# Tuning a minibinder against bacterial ribosomal protein L17, one round at a time

The target is 50S ribosomal protein L17 from bacteria, a protein of the large ribosomal subunit: MRHKRNLSKLGRPTDQRVALVRNQVSKLFEHGYINTTLPRAKAVRSEAEKLITKARRGDLGSIRQCARKLPTKQSLRALLRNVAPALVDKNQGGYTQIAKIKYRRGDGALIVRLSLTDYGT

The binder is an 89-residue helical minibinder, and this was the starting design: QSSSIDFSGFSLSERLKYARREYKKIVKVVRKLAKKGDYKKAQTYGTENFVLLSLDIFDDIKEEDRKEVRKLLRKLLKKLMRLLRRISQ

Predicted starting complex, target first:
Amino acid sequence: MRHKRNLSKLGRPTDQRVALVRNQVSKLFEHGYINTTLPRAKAVRSEAEKLITKARRGDLGSIRQCARKLPTKQSLRALLRNVAPALVDKNQGGYTQIAKIKYRRGDGALIVRLSLTDYGT
Amino acid sequence: QSSSIDFSGFSLSERLKYARREYKKIVKVVRKLAKKGDYKKAQTYGTENFVLLSLDIFDDIKEEDRKEVRKLLRKLLKKLMRLLRRISQ
């Protein structure tokens, strides 16, 4: 069912979700954390850790891929200058954490804080 | 959006001059790191800061100026990649 929200190959909801996730990844890198729903936090975590791995490779191709996926120059600067260097000694992955905040009124969604583990050390 | 430089009002000449100046700053740091034996840091610094320069230099650019700026960046990138290859042995 979820894979059927195609409106043909044109104007697909998937493109809107990718843009939403990328905007939240940008804010994660710029501020060190975001507050969002648990499902979104998991999606943002997955994308953010992929970008951190690419930035740590440091080759031109990997960095260009990061640039294509981040909507703001500020977030790319934060990734390259602050986030990725702080993780030099770590294995791939494990750069983030999720903590519960509250259940949102209205729909009861679990709101969590997704944060970078070594940001600002 | 994140650039601290306001390029509105820059002539093509001023924009190219800025790009060359920033490139020289990048290379200076790359060579300094390489002299210390920090080859991975030199590579990472060089590529990352060149990409950041390449993003910023197109802010508020006139359509007619884009080709010349791309031409300069392509030339500078080739120089940078040759330098980085020599450093990495």

Everything below, structures and binding outcomes alike, was computed; nothing was measured at the bench.

The binder works mostly through its helix 2, which lies against a target surface that is greasy in places (L60, I63, L76, L80) and strongly basic in others (K73, R77, R81). At one end of that helix, binder K40 and T47 used their side chains to hydrogen-bond the target's backbone at R57 and G58, and T44 sat against G58. In the middle, E48 and V51 lay on I63, E48 also touched L80, and N49 hydrogen-bonded R81. Further along, L52 covered R77, L80 and R81, while L55 rested on K73 and L76 and made a hydrogen bond to K73 through its own backbone. Binder D56 and D59 formed salt bridges with K73, D56 reaching R77 too. From helix 3, L77 added a contact with L60.

Each round below was judged against the current lead, meaning the best design so far.

## Y39P

The binder was altered by Y39P, near the start of helix 2. Its predicted grip on the target was kept as it was, and the starting design remained the lead. Neither the tyrosine nor the proline had a lasting contact with the target, which probably explains the indifference. Binder T47 picked up a contact with L60, with no visible benefit.

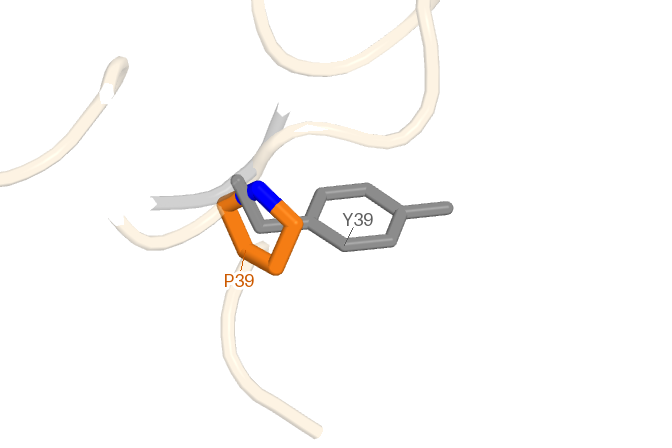
Close-up of Y39P, with the old side chain in gray and the new one in orange; no target residue (these would be blue) is close enough to be drawn. Throughout, dashed lines are the polar contacts of just the one model drawn; the discussion ignores those that don't recur across predictions.

## L55D/D59W

Predicted binding affinity following L55D/D59W turned out far lower, so the lead stayed. L55 had been lying on target K73 and L76, and D59 had paired with K73. The model could not place the mutant reliably, so its new contacts are unknown. A likely reason is that the pair put a charge where L76 wanted grease and removed a charge that K73 wanted, though the two mutations can't be separated here.

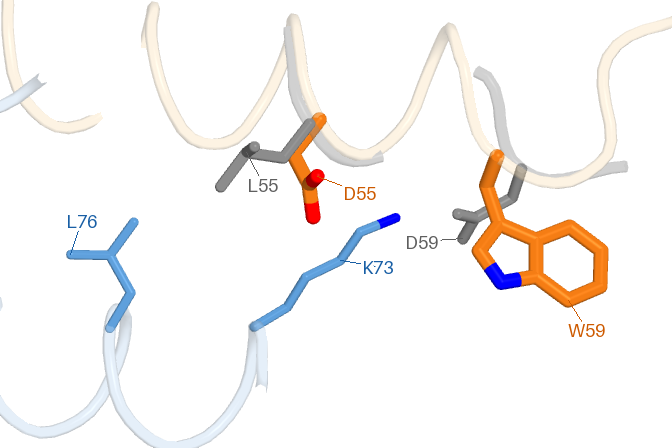
L55D and D59W laid onto the earlier design's pose, with target K73 and L76.

## T44L/N49W/D56W

Bottom line on T44L/N49W/D56W: much poorer predicted binding, and the lead stayed. Before the change, binder T44 touched G58, N49 hydrogen-bonded R81, and D56 held K73 and R77 by salt bridges. No trustworthy placement came back for the mutant. Losing two polar partners for basic target residues may well have hurt, but this round alone doesn't say which mutation mattered most.

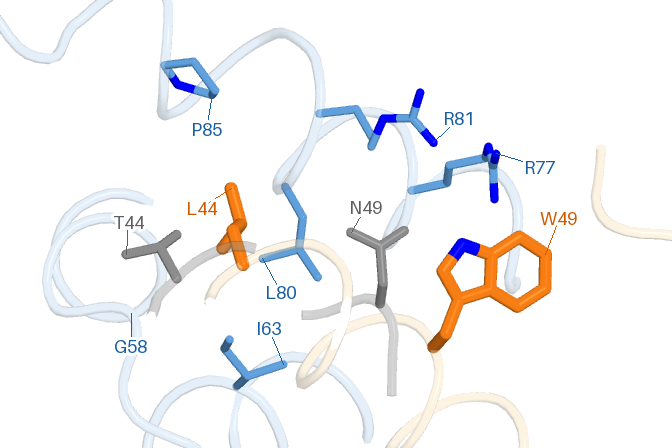
T44L and N49W near target G58, I63, R77, L80, R81 and P85.

## N49W

This round tested one of those mutations alone. Following N49W, the binder–target complex showed severely impaired binding in the prediction, and the lead was kept. N49 sits mid-helix and had hydrogen-bonded target R81. The tryptophan's own contacts couldn't be modelled with confidence. It is presumably too bulky for a spot that held a small polar side chain, and the single change was enough to sink the design.

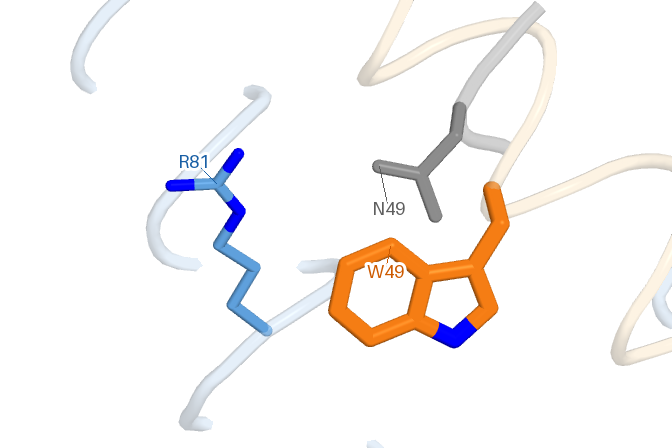
N49W beside target R81.

## K40F/T47E/L77Y

For the K40F/T47E/L77Y variant, we'd expect binding to be far weaker than the current lead's, which therefore stood. K40 and T47 had both hydrogen-bonded the target's backbone, at R57 and G58, and L77 had touched L60 from helix 3. The mutant's pose was too uncertain to read. Phenylalanine can't replace lysine's side-chain hydrogen bond, which may be part of the story, but three changes at once leave the blame shared.

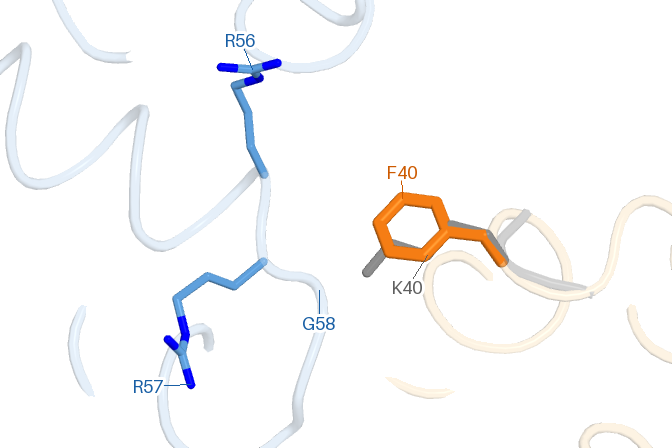
K40F laid onto the earlier design's pose, near target R56, R57 and G58.

## S3P

The binder was altered by S3P, in the loop before its first helix. Its predicted grip on the target was essentially unchanged, and the lead stayed. The serine had only grazed target R77, and the proline had no steady contact at all, so there was probably little to lose. As with Y39P, binder T47 gained a contact with L60 that did not shift the ranking.

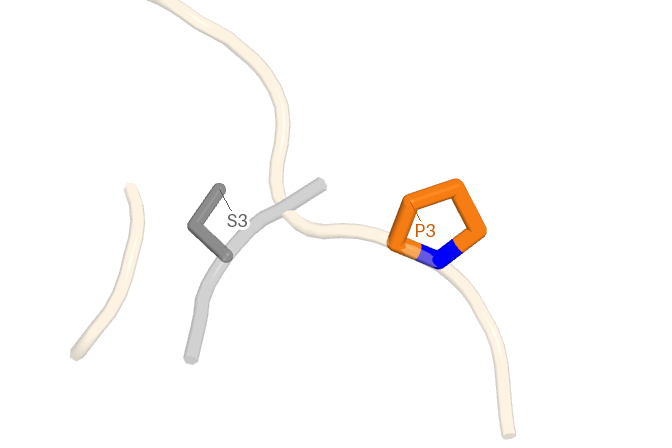
S3P with the old binder laid onto the new pose; no target residue is close enough to be drawn.

## Q1M/Q43R

Predicted binding affinity following Q1M/Q43R turned out about the same, so the lead did not change. Q1 had no stable contact, and M1 merely brushed target Q74. On helix 2, Q43 had lightly touched G58 and D59, while R43 settled on nothing. Both positions seem to have been marginal in this version of the interface. T47 again reached L60.

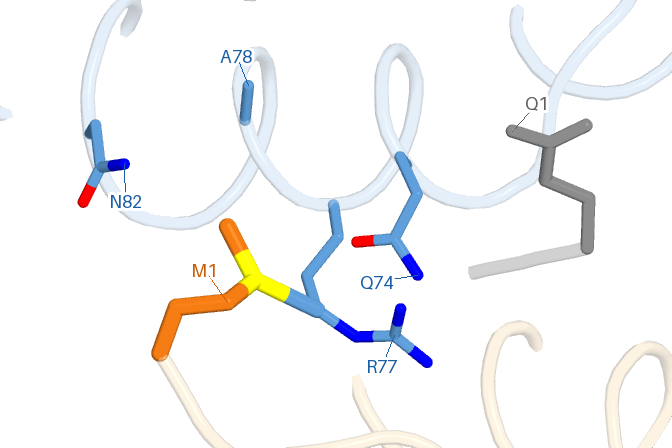
Q1M with the old binder laid onto the new pose, near target Q74, R77, A78 and N82.

## S2Q/Q43S/D59W

Bottom line on S2Q/Q43S/D59W: far poorer predicted binding, with the lead retained. S2 had made no steady contact and Q43 only a faint one with target G58 and D59, whereas D59 of the binder held K73 by a salt bridge. The mutant had no dependable pose. Losing the acid that faced K73 is the most plausible culprit, since the other two sites contributed so little, but D59W was not tested alone.

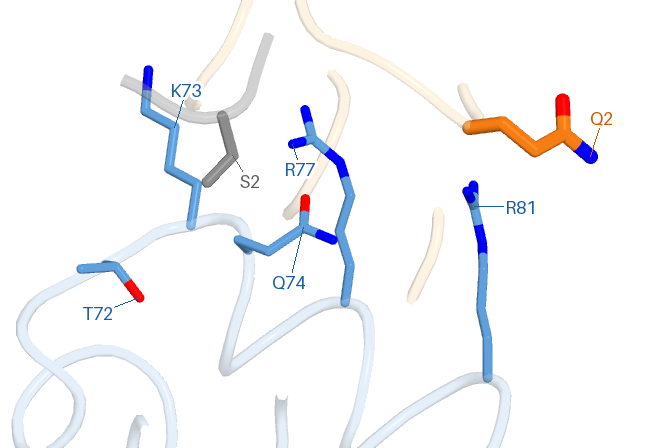
S2Q laid onto the earlier design's pose, with target T72, K73, Q74, R77 and R81.

## Q43I/L52A/L55V

Following Q43I/L52A/L55V, the binder–target complex showed severely impaired binding in the prediction, and the lead held. L52 had covered target R77, L80 and R81, and L55 had covered K73 and L76; Q43 was a minor contributor. The new contacts could not be resolved. Both leucines were trimmed to smaller side chains, so lost greasy surface is a reasonable guess, without telling us which cut counted more.

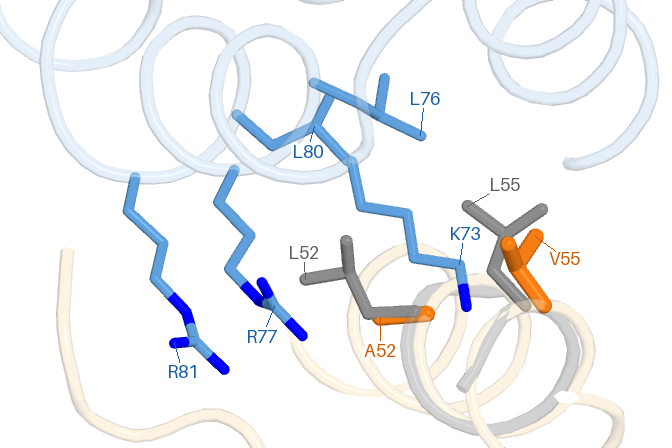
L52A and L55V laid onto the earlier design's pose, near target K73, L76, R77, L80 and R81.

## E48W/L55V

For the E48W/L55V variant, we'd expect binding to be stronger than the current lead's, so both mutations were carried forward. E48 had touched target I63 and L80. W48 kept those, added A55, A84 and P85, and hydrogen-bonded the backbone of A55 through its side chain. V55 went the other way, keeping K73 but giving up L76 and the backbone hydrogen bond. The gain probably came from the tryptophan's broad nonpolar surface, though the pair was only tested together.

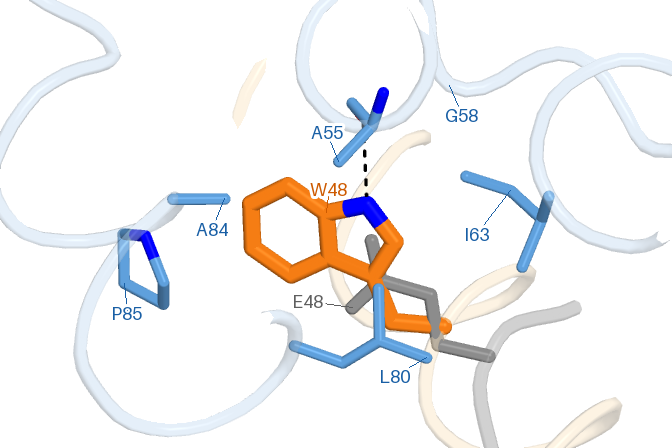
E48W among target A55, G58, I63, L80, A84 and P85.

## S3P/W48N

The new lead was altered by S3P/W48N. Its predicted grip on the target was loosened, so W48 stayed. Position 3 touched nothing steadily before or after. N48 kept only L80, losing the contacts with A55, I63, A84 and P85 and the hydrogen bond to A55's backbone. A small polar side chain probably can't cover that nonpolar patch, and S3P had been neutral on the starting design, which points towards position 48 without proving it.

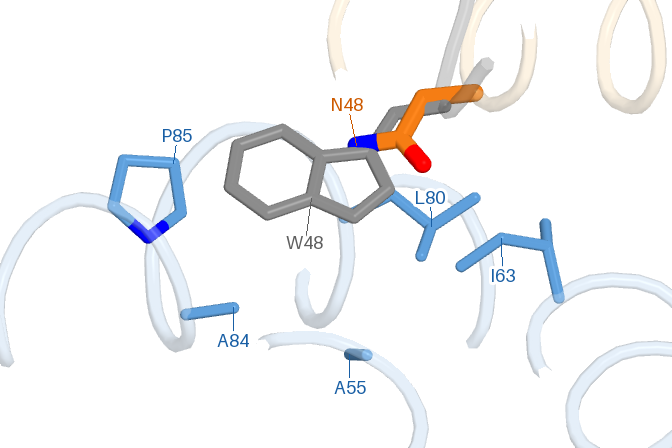
W48N with target A55, I63, L80, A84 and P85.

## K40I/W48H/L77A

Predicted binding affinity following K40I/W48H/L77A turned out far lower, and the lead stayed. The mutations hit K40's hydrogen bond to the backbone of target R57, W48's wide contact patch, and L77's contact with L60. The mutant's pose was unreliable, so what replaced them is unknown. Isoleucine has no polar group to stand in for the lysine's, and histidine and alanine are smaller than what they replaced; any of these could have contributed.

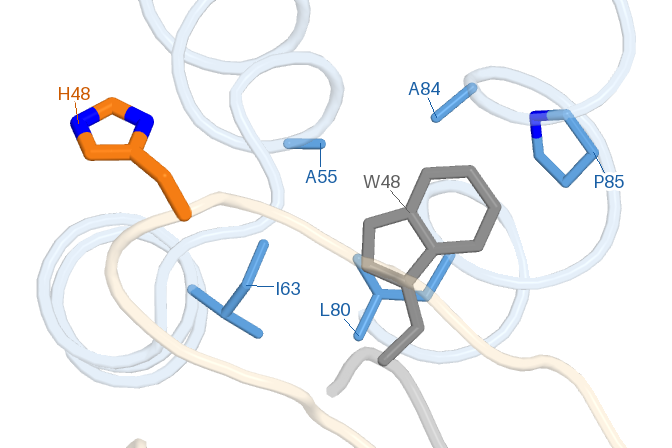
W48H laid onto the earlier design's pose, with target A55, I63, L80, A84 and P85.

## T44Q

Bottom line on T44Q: much improved predicted binding, and it became the current lead. T44 had sat on target G58. Q44 instead hydrogen-bonded the backbone of R56 with its side chain. Around it, binder K40 now also touched R57, Q43 touched G58 and T47 touched L60, while L52 let go of L76. The longer polar side chain likely suits exposed backbone here, and since it was the only change, it gets the credit.

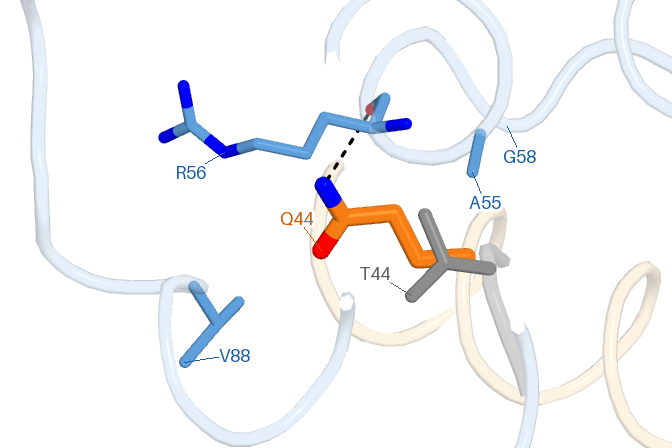
T44Q near target A55, R56, G58 and V88.

## Q44M/T47H

Following Q44M/T47H, the binder–target complex showed severely impaired binding in the prediction, so the lead was kept. M44 lay on target R56, G58 and V88 but lost the hydrogen bond to R56's backbone. H47 kept its hydrogen bond to G58's backbone, yet swapped contacts with G58, L60 and I63 for one with D59. K40 and Q43 also lost their contacts with R57 and G58. Methionine's inability to hydrogen-bond through its side chain probably hurt, but H47 may share the blame.

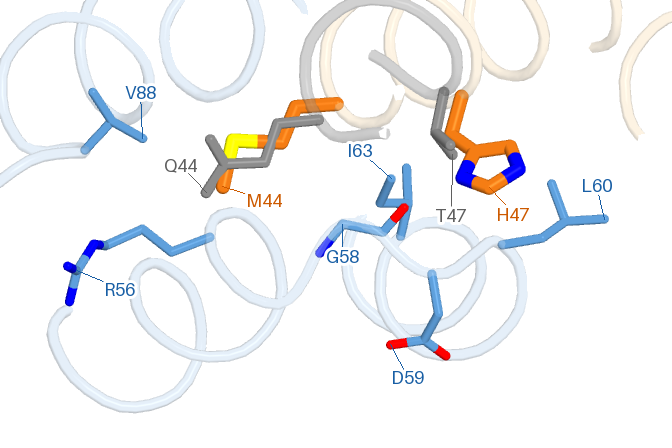
Q44M and T47H with target R56, G58, D59, L60, I63 and V88.

## L77F

For the L77F variant, we'd expect binding to be weaker than the current lead's, which stayed in place. This helix 3 residue touched target L60 both as leucine and as phenylalanine, so the listed contacts don't explain the drop. The bulkier ring may simply fit less comfortably.

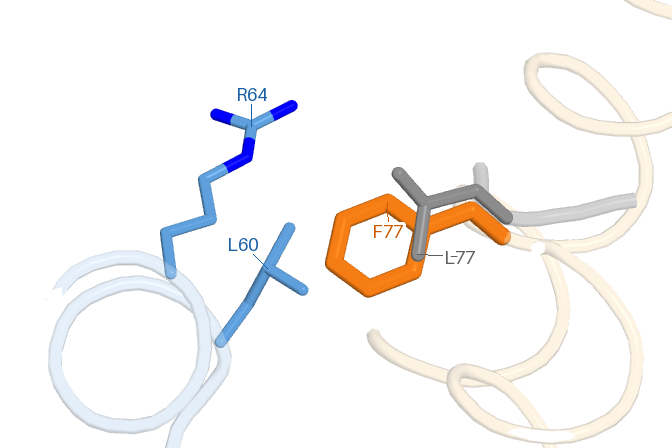
L77F beside target L60 and R64.

## K40R/Q44H/V55Q

The binder was altered by K40R/Q44H/V55Q. Its predicted grip on the target was greatly loosened, and the lead stayed. R40 lost the hydrogen bond to R57's backbone and only skimmed R56. H44 kept the hydrogen bond to R56's backbone and added G58 and V88, and Q55 still touched K73. N49 recovered its bond to R81 and L52 its contact with L76, but T47 lost L60 and I63, and Q43 lost G58. The loss of K40's bond is a plausible factor, not an isolated one.

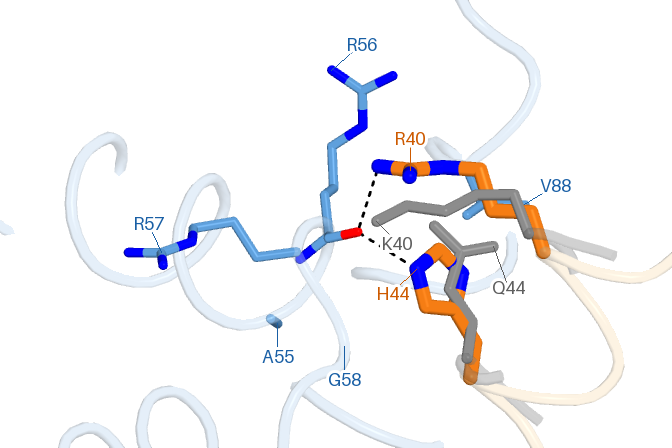
K40R and Q44H near target A55, R56, R57, G58 and V88.

## K41R/V55L/I61V

Predicted binding affinity following K41R/V55L/I61V turned out higher, so all three were carried forward. R41 kept lysine's salt bridge with target D89 and added a contact with V88. L55 restored the contact with L76 and the backbone hydrogen bond to K73 that valine had lacked. Position 61, in a loop, touched nothing either way. The larger side chains at 41 and 55 probably helped, in unknown proportions.

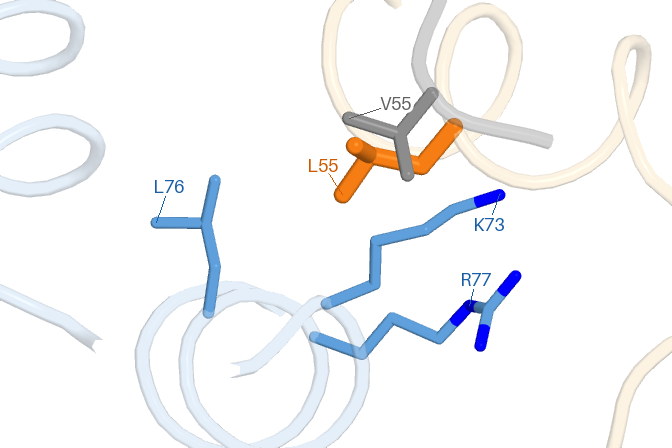
V55L with target K73, L76 and R77.

## K40G/V51F/L77F

Bottom line on K40G/V51F/L77F: far poorer predicted binding, and the lead was unchanged. G40 had no side chain to hydrogen-bond R57's backbone. F51 kept I63 and L80 and gained L60, but T47 lost L60 and I63, and W48 lost I63. F77 still touched L60. L77F had already scored worse alone in the previous lead, so it may have contributed, alongside the missing lysine.

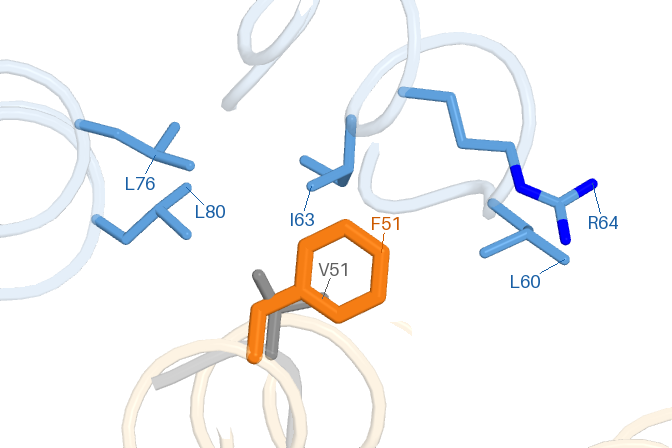
V51F among target L60, I63, R64, L76 and L80.

## Where the design ended up

The best design overall was the one from the K41R/V55L/I61V round, predicted to bind far better than the start. It differs from the start by K41R, T44Q, E48W and I61V: QSSSIDFSGFSLSERLKYARREYKKIVKVVRKLAKKGDYKRAQQYGTWNFVLLSLDIFDDVKEEDRKEVRKLLRKLLKKLMRLLRRISQ

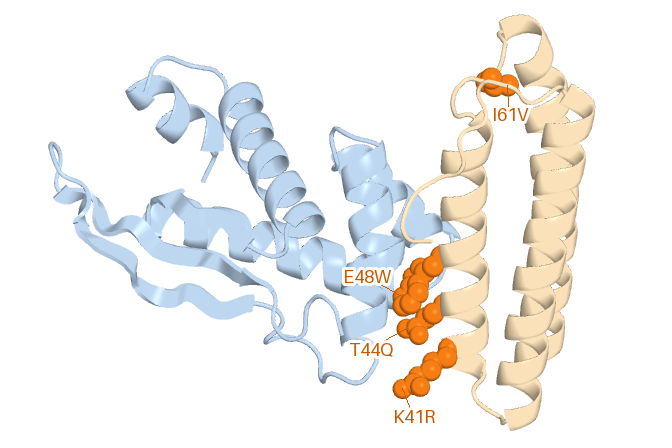
The whole final complex, target pale blue and binder pale orange, with side chains that differ from the start as orange spheres.

## What this target wants from a binder

The predictions favor a helix that satisfies the target's exposed backbone around R56 to G58. Glutamine at 44 has the clearest support, having won alone. Lysine at 40 and threonine at 47 look worth keeping, since every replacement tried landed in a much weaker design, though always alongside other mutations.

Next to that, the patch formed by A55, I63, L80, A84 and P85 favors a broad aromatic at 48: tryptophan did well there, while asparagine and histidine appeared only in losing combinations. Leucines at 52 and 55 suit the greasy stretches near L76 and L80, and leucine at 77 beat phenylalanine in a direct test.

The basic residues K73, R77 and R81 favor acids at 56 and 59; tryptophan at either site came only with poor results, never alone. On the other side, D89 favors a positive charge at 41, with arginine the version carried forward.

The clearest thing to avoid is tryptophan at 49, which failed by itself in the starting design. Positions 1, 3 and 39 had little influence in the changes tried, so effort is better spent on the face of helix 2.